# Editing a nanobody against a bacterial AsnC/Lrp ligand-binding domain

The target is a bacterial AsnC/Lrp transcription regulator ligand-binding domain protein.

Target sequence: MAVTAWVLVQTEIGHARAVADAIAAADYDRVRVLCADTVTGPHDIIARFEGDDLDAISSAVENVVSNVGGVQNTVTCLSMWVG

Starting nanobody, numbered sequentially like the target: QVQLVESGGGSVQAGGSLRLSCAASGSTDSIIIMGWFRQAPGKEREGVAALITANGNTYYANSVKGRFTVSLDNAKNTVYLQMNSLKPEDTALYYCAAMAYSEDDESGNEVDEYWGQGTQVTVSA

Predicted complex (target, then binder):
Amino acid sequence: MAVTAWVLVQTEIGHARAVADAIAAADYDRVRVLCADTVTGPHDIIARFEGDDLDAISSAVENVVSNVGGVQNTVTCLSMWVG
Amino acid sequence: QVQLVESGGGSVQAGGSLRLSCAASGSTDSIIIMGWFRQAPGKEREGVAALITANGNTYYANSVKGRFTVSLDNAKNTVYLQMNSLKPEDTALYYCAAMAYSEDDESGNEVDEYWGQGTQVTVSA
Repeated sequence: MAVTAWVLVQTEIGHARAVADAIAAADYDRVRVLCADTVTGPHDIIARFEGDDLDAISSAVENVVSNVGGVQNTVTCLSMWVG
Repeated sequence: QVQLVESGGGSVQAGGSLRLSCAASGSTDSIIIMGWFRQAPGKEREGVAALITANGNTYYANSVKGRFTVSLDNAKNTVYLQMNSLKPEDTALYYCAAMAYSEDDESGNEVDEYWGQGTQVTVSA
């Protein structure tokens, strides 16, 4: 059963759009990026991921999203769609 | 803390329309996402629609796309679900839900979920 999650991303100042585009364009294993949008607030980006399980989403955040240039912090929120 | 109160449920015939309302109160500035979920008897709760408060972007389950619209009135801190072309399959208890930054988390590292009590929607054939 597929699961989804919201991922909040804090970026370097002035880099939110570029980082959002990079997150959307990156290669992921076992997950899909459904969207990556810029927002205002403590975080600069809200992205939505769909994956096979929570481990797949956690791996994508840790190994891909966190390594995109300009990413400073991430918070992963479990999807309310499967809860 | 955030409190959510739904209203607007009721009974309609198939093809009809209803508008659900969800008034948010409390620490509403911390809300990131508001949405609607539903649970039919004997089924798991499923997401229906969601709205990101900061930019107004909306998301829908495939089963309701084109028939349901979620919107936000920032002045009233109220999210709405306009349900058109209702089908018997839409019969469920509808819940308003919100994700918000935790009140005791100064860094924005934690998020809490809040749920309303639910409002019943019944669609007869």

All structures and outcomes here come from computed predictions, not from measurements of binding.

## Step 1: Y101W

Tyr101, in the nanobody's CDR3, lies against target Leu8, Pro42 and His43 and hydrogen-bonds to His43. With Y101W, predicted affinity is lower, and the starting design remains the current lead. The variant cannot be placed reliably on the target. Tryptophan is aromatic too, but its larger ring and differently placed polar group may suit this site poorly.

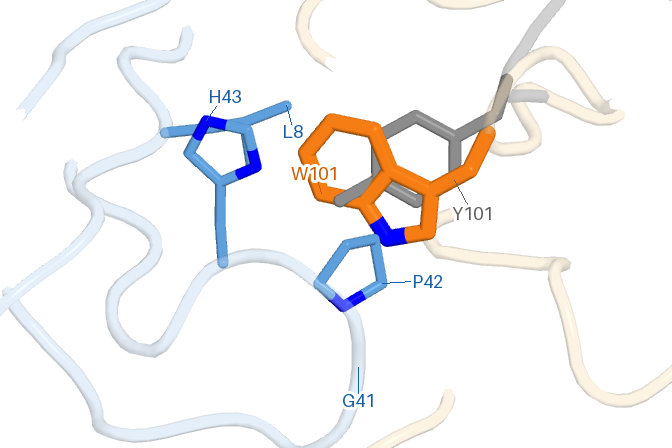
Y101W beside target Leu8, Pro42 and His43, with the old side chain gray, the new one orange and target residues blue. Only one of the repeated predictions is pictured each time, with dashes for its possible hydrogen bonds; some don't hold up in repeat predictions, and the text doesn't count them.

## Step 2: I32G and I33E

These edits replace neighboring CDR1 isoleucines: Ile32 contacts target Leu8, and Ile33 contacts target Trp6. The modelled interaction gets weaker, and the pair is dropped. No dependable binding geometry emerges. Removing one hydrophobic side chain and putting a charge in place of the other plausibly spoils the match to this nonpolar strand, though their effects cannot be separated.

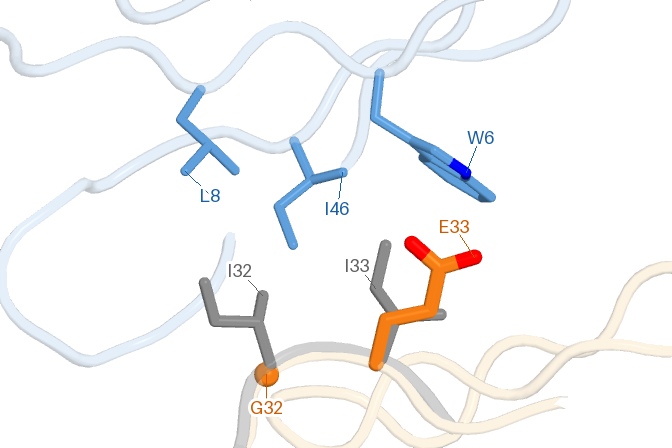
I32G and I33E, overlaid on the earlier design's pose, near target Trp6, Leu8 and Ile46.

## Step 3: Y101F and G108T

Y101F removes the hydroxyl from the ring that meets target Leu8, Pro42 and His43. G108T adds a branched side chain to a CDR3 glycine that only grazes target His43 and Val75. Together they are expected to reduce affinity, so neither is kept. The pose is uncertain. Losing the hydroxyl may cost the His43 hydrogen bond, but threonine could also disturb the loop.

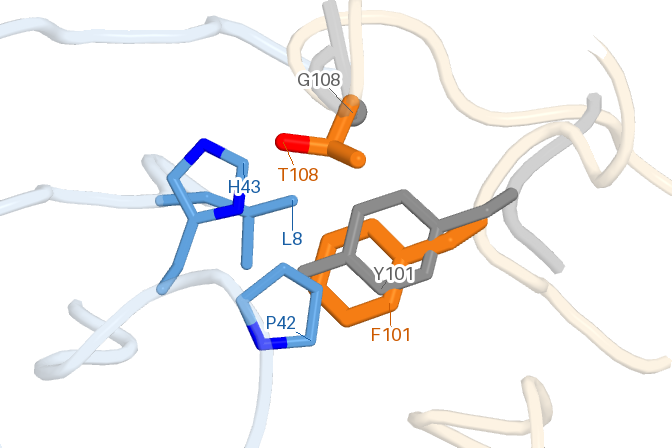
Y101F and G108T with target Leu8, Pro42 and His43.

## Step 4: I52F and Y101K

Ile52 in CDR2 rests against target Trp6 and Ile46. I52F enlarges it, while Y101K trades the ring beside target Pro42 and His43 for a flexible, charged chain. Predicted affinity is lower, and the current lead stands. With no trustworthy pose to inspect, crowding at position 52 and lost ring contacts at 101 are both candidates.

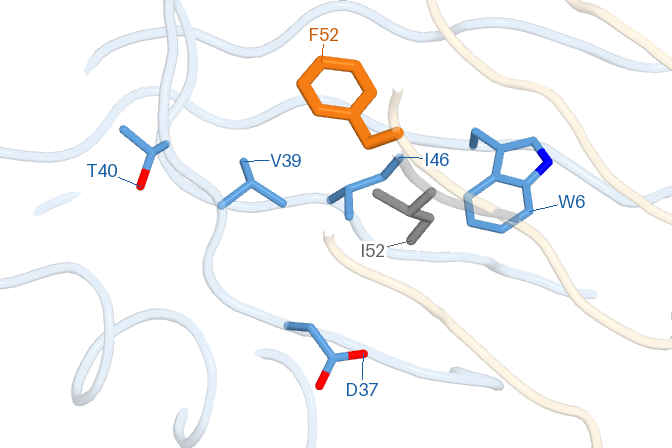
I52F among target Trp6, Val39 and Ile46.

## Step 5: Y101R

Y101R offers a flat, positively charged guanidinium in place of the tyrosine ring at target Leu8, Pro42 and His43. The modelled interaction gets weaker, and tyrosine stays. Again the complex is poorly defined. Arginine can donate hydrogen bonds, but probably cannot reproduce the ring's fit against leucine and proline.

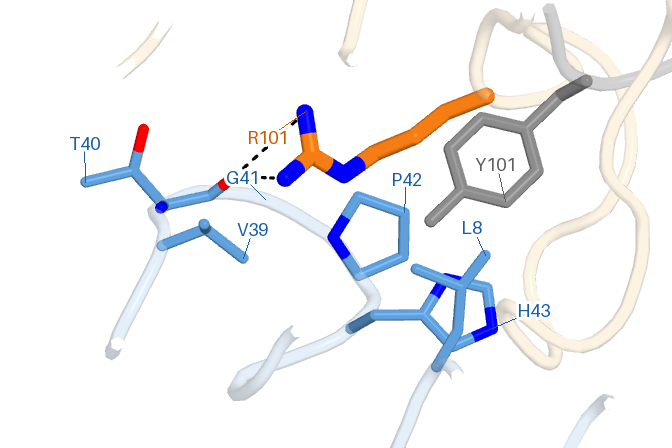
Y101R beside target Leu8 and the loop from Val39 to His43.

## Step 6: A54G and G108Y

A54G removes a CDR2 methyl group that contacts target Val39, and G108Y puts an aromatic ring where glycine skims target His43 and Val75. Predicted affinity is much higher, and this variant becomes the current lead.

The Gly54 backbone now hydrogen-bonds to target Thr40, including a main-chain pairing, and Tyr108 lies against target Pro42. Nanobody Ile33 gains contact with target Ile46 and nanobody Asn55 with target Val39, although nanobody Tyr59 loses its hydrogen bond to target Asp37. Glycine probably lets CDR2 approach the target loop closely while the new ring covers its proline. Either edit, or both, could account for the gain.

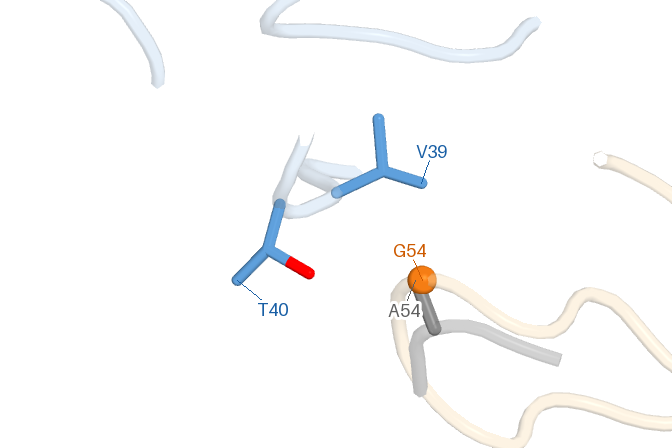
A54G next to target Val39 and Thr40.

## Step 7: Y101R

Y101R is now applied to the new lead, where Tyr101 still contacts target Leu8, Pro42 and His43. The edit is expected to reduce affinity sharply and is discarded. No reliable pose is found, which suggests that the contacts made by Gly54 and Tyr108 cannot stand in for those of Tyr101.

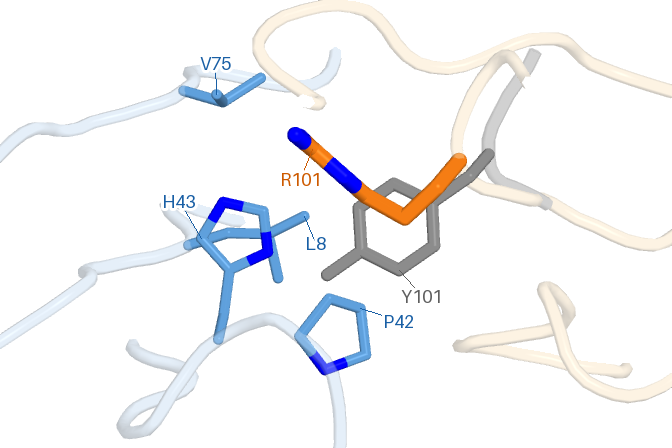
Y101R with target Leu8, Pro42, His43 and Val75.

## Step 8: A97N

Ala97, at the base of CDR3, makes only marginal contact with target Met80 in the current lead. After A97N, predicted affinity is essentially unchanged, and alanine is retained. The asparagine finds no consistent partner on the target, so this position probably contributes little with either residue.

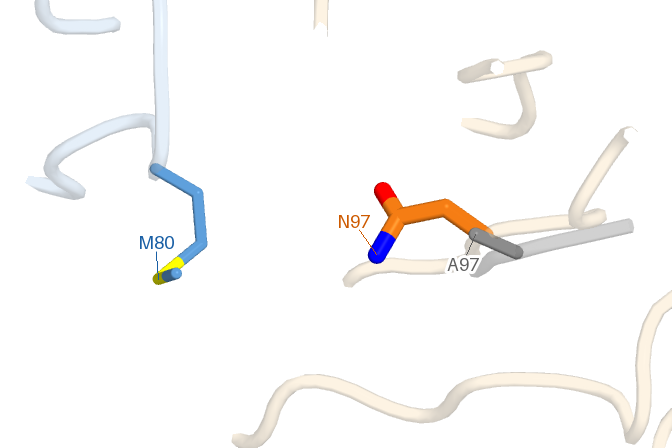
A97N near target Met80.

## Step 9: Y101E

Y101E places a carboxylate where tyrosine meets target Leu8 and Pro42 and hydrogen-bonds to His43. The modelled interaction gets much weaker, leaving the lead as it is. Glu101 still touches Pro42 and still hydrogen-bonds to His43, but the Leu8 contact disappears, and nanobody Tyr108 loses Pro42. A hydrogen bond to His43 is apparently not enough without the ring's nonpolar surface.

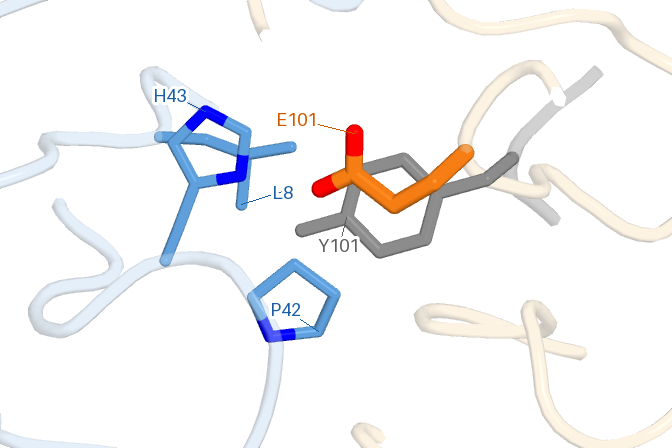
Y101E with target Leu8, Pro42 and His43.

## Step 10: G54Y and Y108M

G54Y adds a large side chain to the glycine whose backbone bonds to target Thr40, and Y108M replaces the ring on target Pro42. Predicted affinity is far lower, and both edits are set aside.

Tyr54 touches target Val39, Gly41 and Pro42, but the Thr40 hydrogen bonds are gone. Met108 still reaches Pro42. Nanobody Tyr59 regains its bond to target Asp37 while nanobody Ile33 loses target Ile46, reversing two changes from step 6. Bulk at position 54 may hold CDR2 away, though methionine could share the blame.

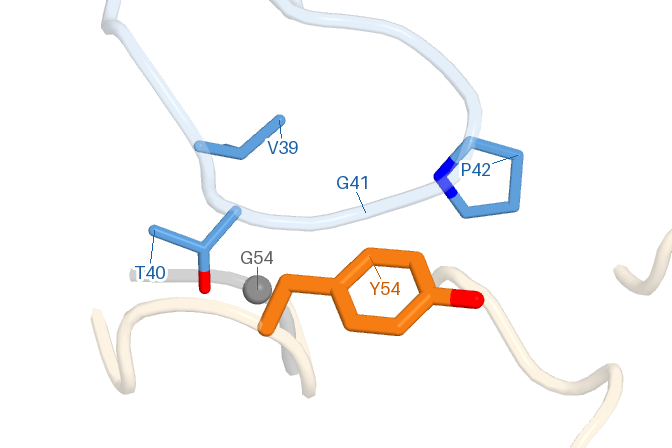
G54Y along target Val39, Thr40, Gly41 and Pro42.

## Step 11: G35M

Gly35, at the end of CDR1, has no persistent contact with the target. G35M is expected to enhance affinity and is carried forward in a new lead. Met35 only brushes target Trp6 and Ser79, while nanobody Ala50 gains contact with Trp6. Such light contacts do not fully explain the result. Methionine may fill space beside the tryptophan or support neighboring nanobody side chains.

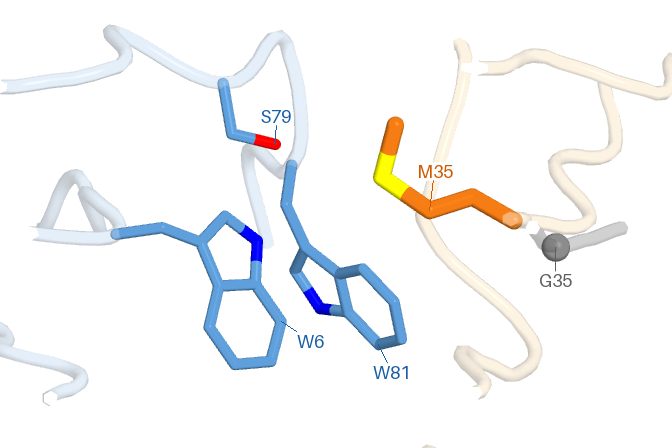
G35M near target Trp6, Ser79 and Trp81.

## Step 12: Y59T and Y101N

Two tyrosines give way to small polar residues: Y59T in CDR2, where the ring contacts target Trp6 and Cys35, and Y101N at target Leu8, Pro42 and His43. The modelled interaction becomes far weaker, and the current lead is kept. The variant has no well-defined pose. Earlier results make the loss of Tyr101 a likely cause, leaving the effect of Thr59 unknown.

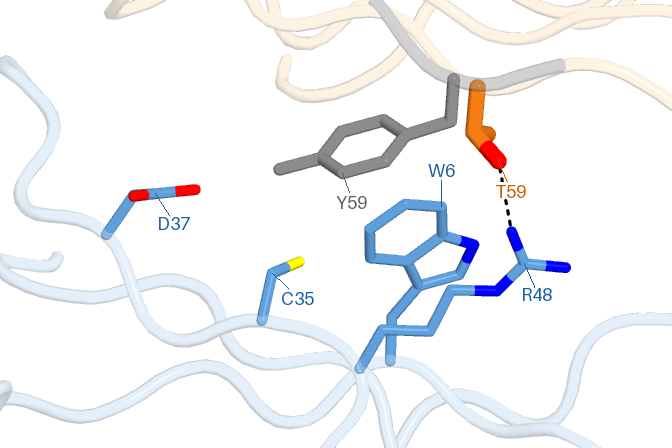
Y59T with target Trp6, Cys35, Asp37 and Arg48.

## Step 13: G54E and E113S

G54E alters the glycine paired with target Thr40, and E113S shortens a CDR3 glutamate that just reaches target Ser79. The combination is expected to reduce affinity greatly and is not adopted.

Glu54 touches and hydrogen-bonds to Thr40, but the main-chain pairing is lost. Ser113 makes no lasting contact, and nanobody Phe37 loses target Trp81. As in step 10, a side-chain contact seems a poor substitute for close backbone approach, although neither step isolates position 54.

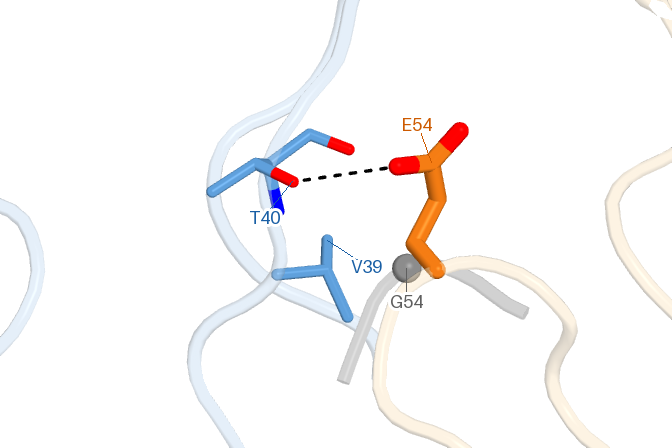
G54E beside target Val39 and Thr40.

## Step 14: Y101E and Y108K

Both tyrosines contact target Pro42, and Tyr101 also meets target Leu8 and His43. With Y101E and Y108K, predicted affinity is much lower, so the rings stay. Glu101 keeps only Pro42, and Lys108 has no stable target partner. Nanobody Met99 picks up target Trp6, while nanobody Phe37 loses target Trp81. Charged chains seem ill suited to covering the proline, but Y101E was already costly alone, so lysine's share is unclear.

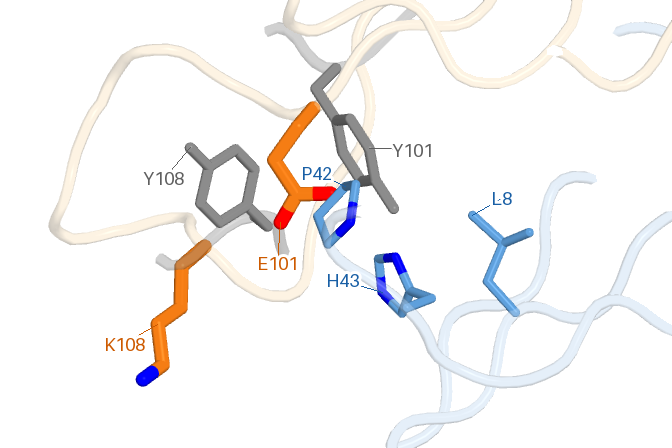
Y101E and Y108K with target Leu8, Pro42 and His43.

## Step 15: I52W

I52W greatly enlarges the CDR2 side chain that sits on target Trp6 and Ile46. The modelled interaction gets much weaker, and isoleucine is retained. Trp52 keeps those partners and adds target Cys35, but nanobody Ala50 loses target Trp6. Reaching more of the target does not guarantee a better fit, and the rigid indole probably crowds a space suited to something smaller.

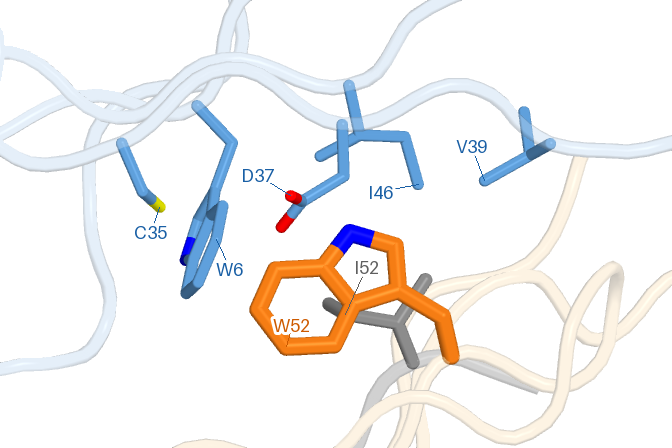
I52W among target Trp6, Cys35, Asp37, Val39 and Ile46.

## Step 16: Y59W and Y101W

Y59W enlarges the ring against target Trp6 and Cys35, and Y101W enlarges the one against target Leu8, Pro42 and His43. Predicted affinity is far lower, and the lead is unchanged. The variant's placement is unreliable, as it was with Y101W alone. That edit may be sufficient explanation, so little can be concluded about Trp59.

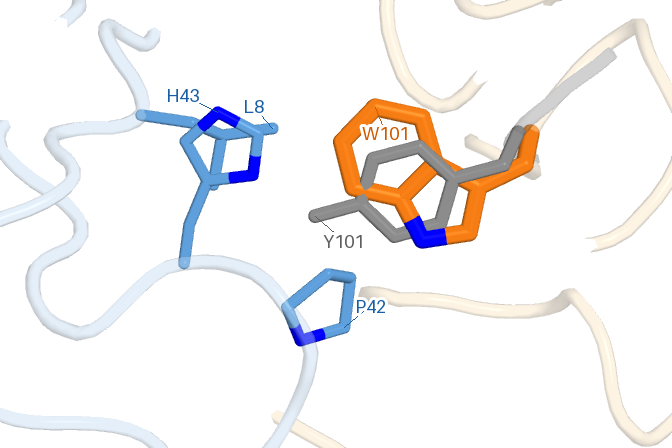
Y101W beside target Leu8, Pro42 and His43.

## Step 17: I52V and Y101S

I52V trims the side chain touching target Trp6 and Ile46, while Y101S leaves a hydroxyl but no ring at target Leu8, Pro42 and His43. These edits are expected to reduce affinity substantially, and neither is kept.

Val52 preserves its partners, whereas Ser101 only grazes Pro42. Nanobody Tyr108 gains a backbone hydrogen bond to target His43, but nanobody Phe37 loses target Trp81 and nanobody Asn57 loses its bond to target Asp37. The missing ring is the likelier cause.

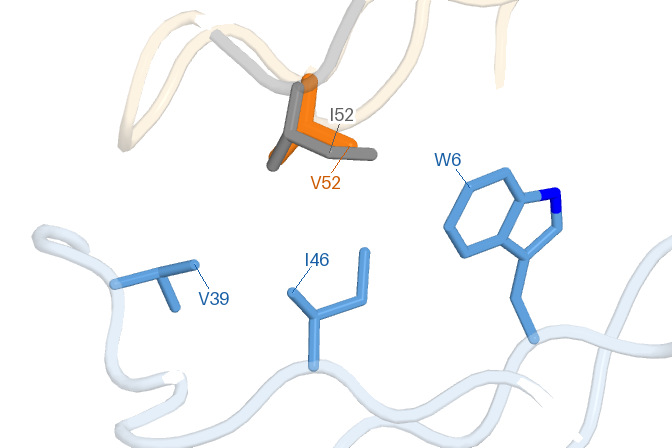
I52V with target Trp6, Val39 and Ile46.

## Step 18: E103D and V111Y

In CDR3, E103D shortens a glutamate with no regular target contact, and V111Y enlarges a valine resting on target Cys77. The modelled interaction stays about the same, so the current lead carries on without them. Asp103 remains unengaged. Tyr111 keeps Cys77 and adds a hydrogen bond to the backbone of target Leu78, whose benefit may be offset by the cost of displacing water.

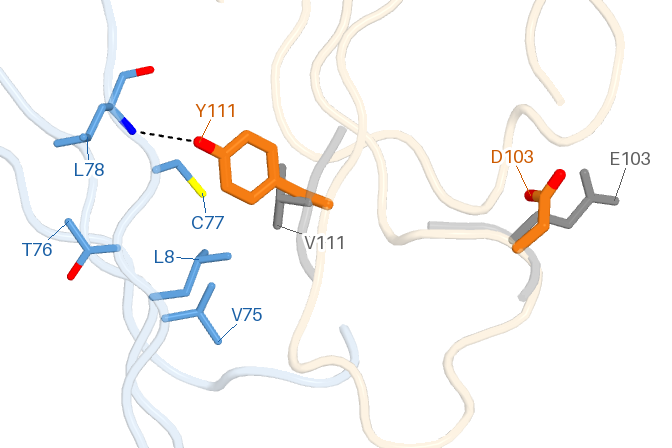
E103D and V111Y, with target Val75, Thr76, Cys77 and Leu78.

## Step 19: Y59V and E113Y

Y59V removes the ring contacting target Trp6 and Cys35, and E113Y replaces the glutamate that lightly touches target Ser79. Predicted affinity is higher, and this variant takes over as the current lead.

Val59 now contacts target Trp81. Tyr113 lies against target Met80 and hydrogen-bonds to the backbone of target Leu78, while nanobody Ala50 loses target Trp6. The pair seems to improve the fit around the target's C-terminal segment, though neither edit is tested alone. Step 18 adds a bond to Leu78 without a predicted gain, hinting that the nonpolar contacts matter here.

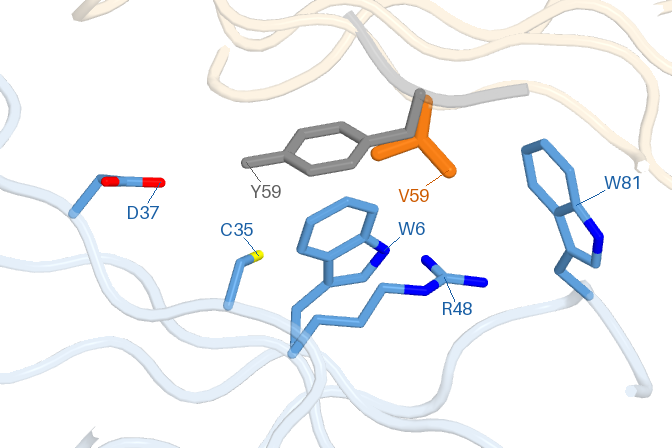
Y59V with target Trp6, Cys35, Asp37, Arg48 and Trp81.

## The final design

The best design overall carries G35M, A54G, Y59V, G108Y and E113Y. Its interface is confidently modelled, and its predicted affinity is much higher than that of the starting nanobody.

Final sequence: QVQLVESGGGSVQAGGSLRLSCAASGSTDSIIIMMWFRQAPGKEREGVAALITGNGNTVYANSVKGRFTVSLDNAKNTVYLQMNSLKPEDTALYYCAAMAYSEDDESYNEVDYYWGQGTQVTVSA

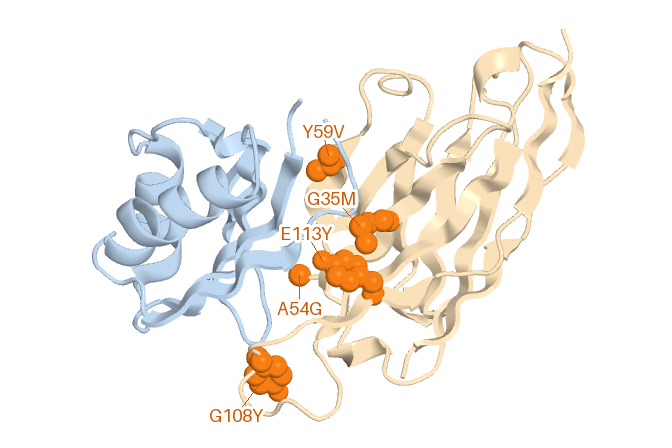
The whole final complex, with the target pale blue, the nanobody pale orange and side chains that differ from the start as orange spheres.

## What this target wants from a binder

At the target loop from Val39 to His43, the predictions favor nanobody Tyr101, which combines ring contacts to Leu8 and Pro42 with a hydrogen bond to His43. Every variant replacing it has lower predicted affinity. They also favor the pairing of Gly54, whose backbone meets target Thr40, with Tyr108 on target Pro42. Nearby, nanobody Asn55 and Asn57 hydrogen-bond to the target's Thr38 backbone and Asp37, respectively.

Over target Trp6, Leu8 and Ile46, the favored side chains are medium-sized and hydrophobic: Ile32, Ile33 and Ile52, with Met35 alongside. The target's Cys77 to Trp81 segment likewise takes mostly nonpolar partners. Nanobody Met99 and Val111 meet Cys77; Phe37, Tyr113 and Trp115 meet Met80; and Phe37, Ala50 and Val59 meet Trp81.

The predictions argue against replacing Tyr101 or putting tryptophan at 52. Less firmly, because those edits come in pairs, they disfavor larger side chains at 54 and stripping the hydrophobic residues from 32 and 33. Extra contacts are not expected to help when they cost a close backbone approach or a snug nonpolar fit.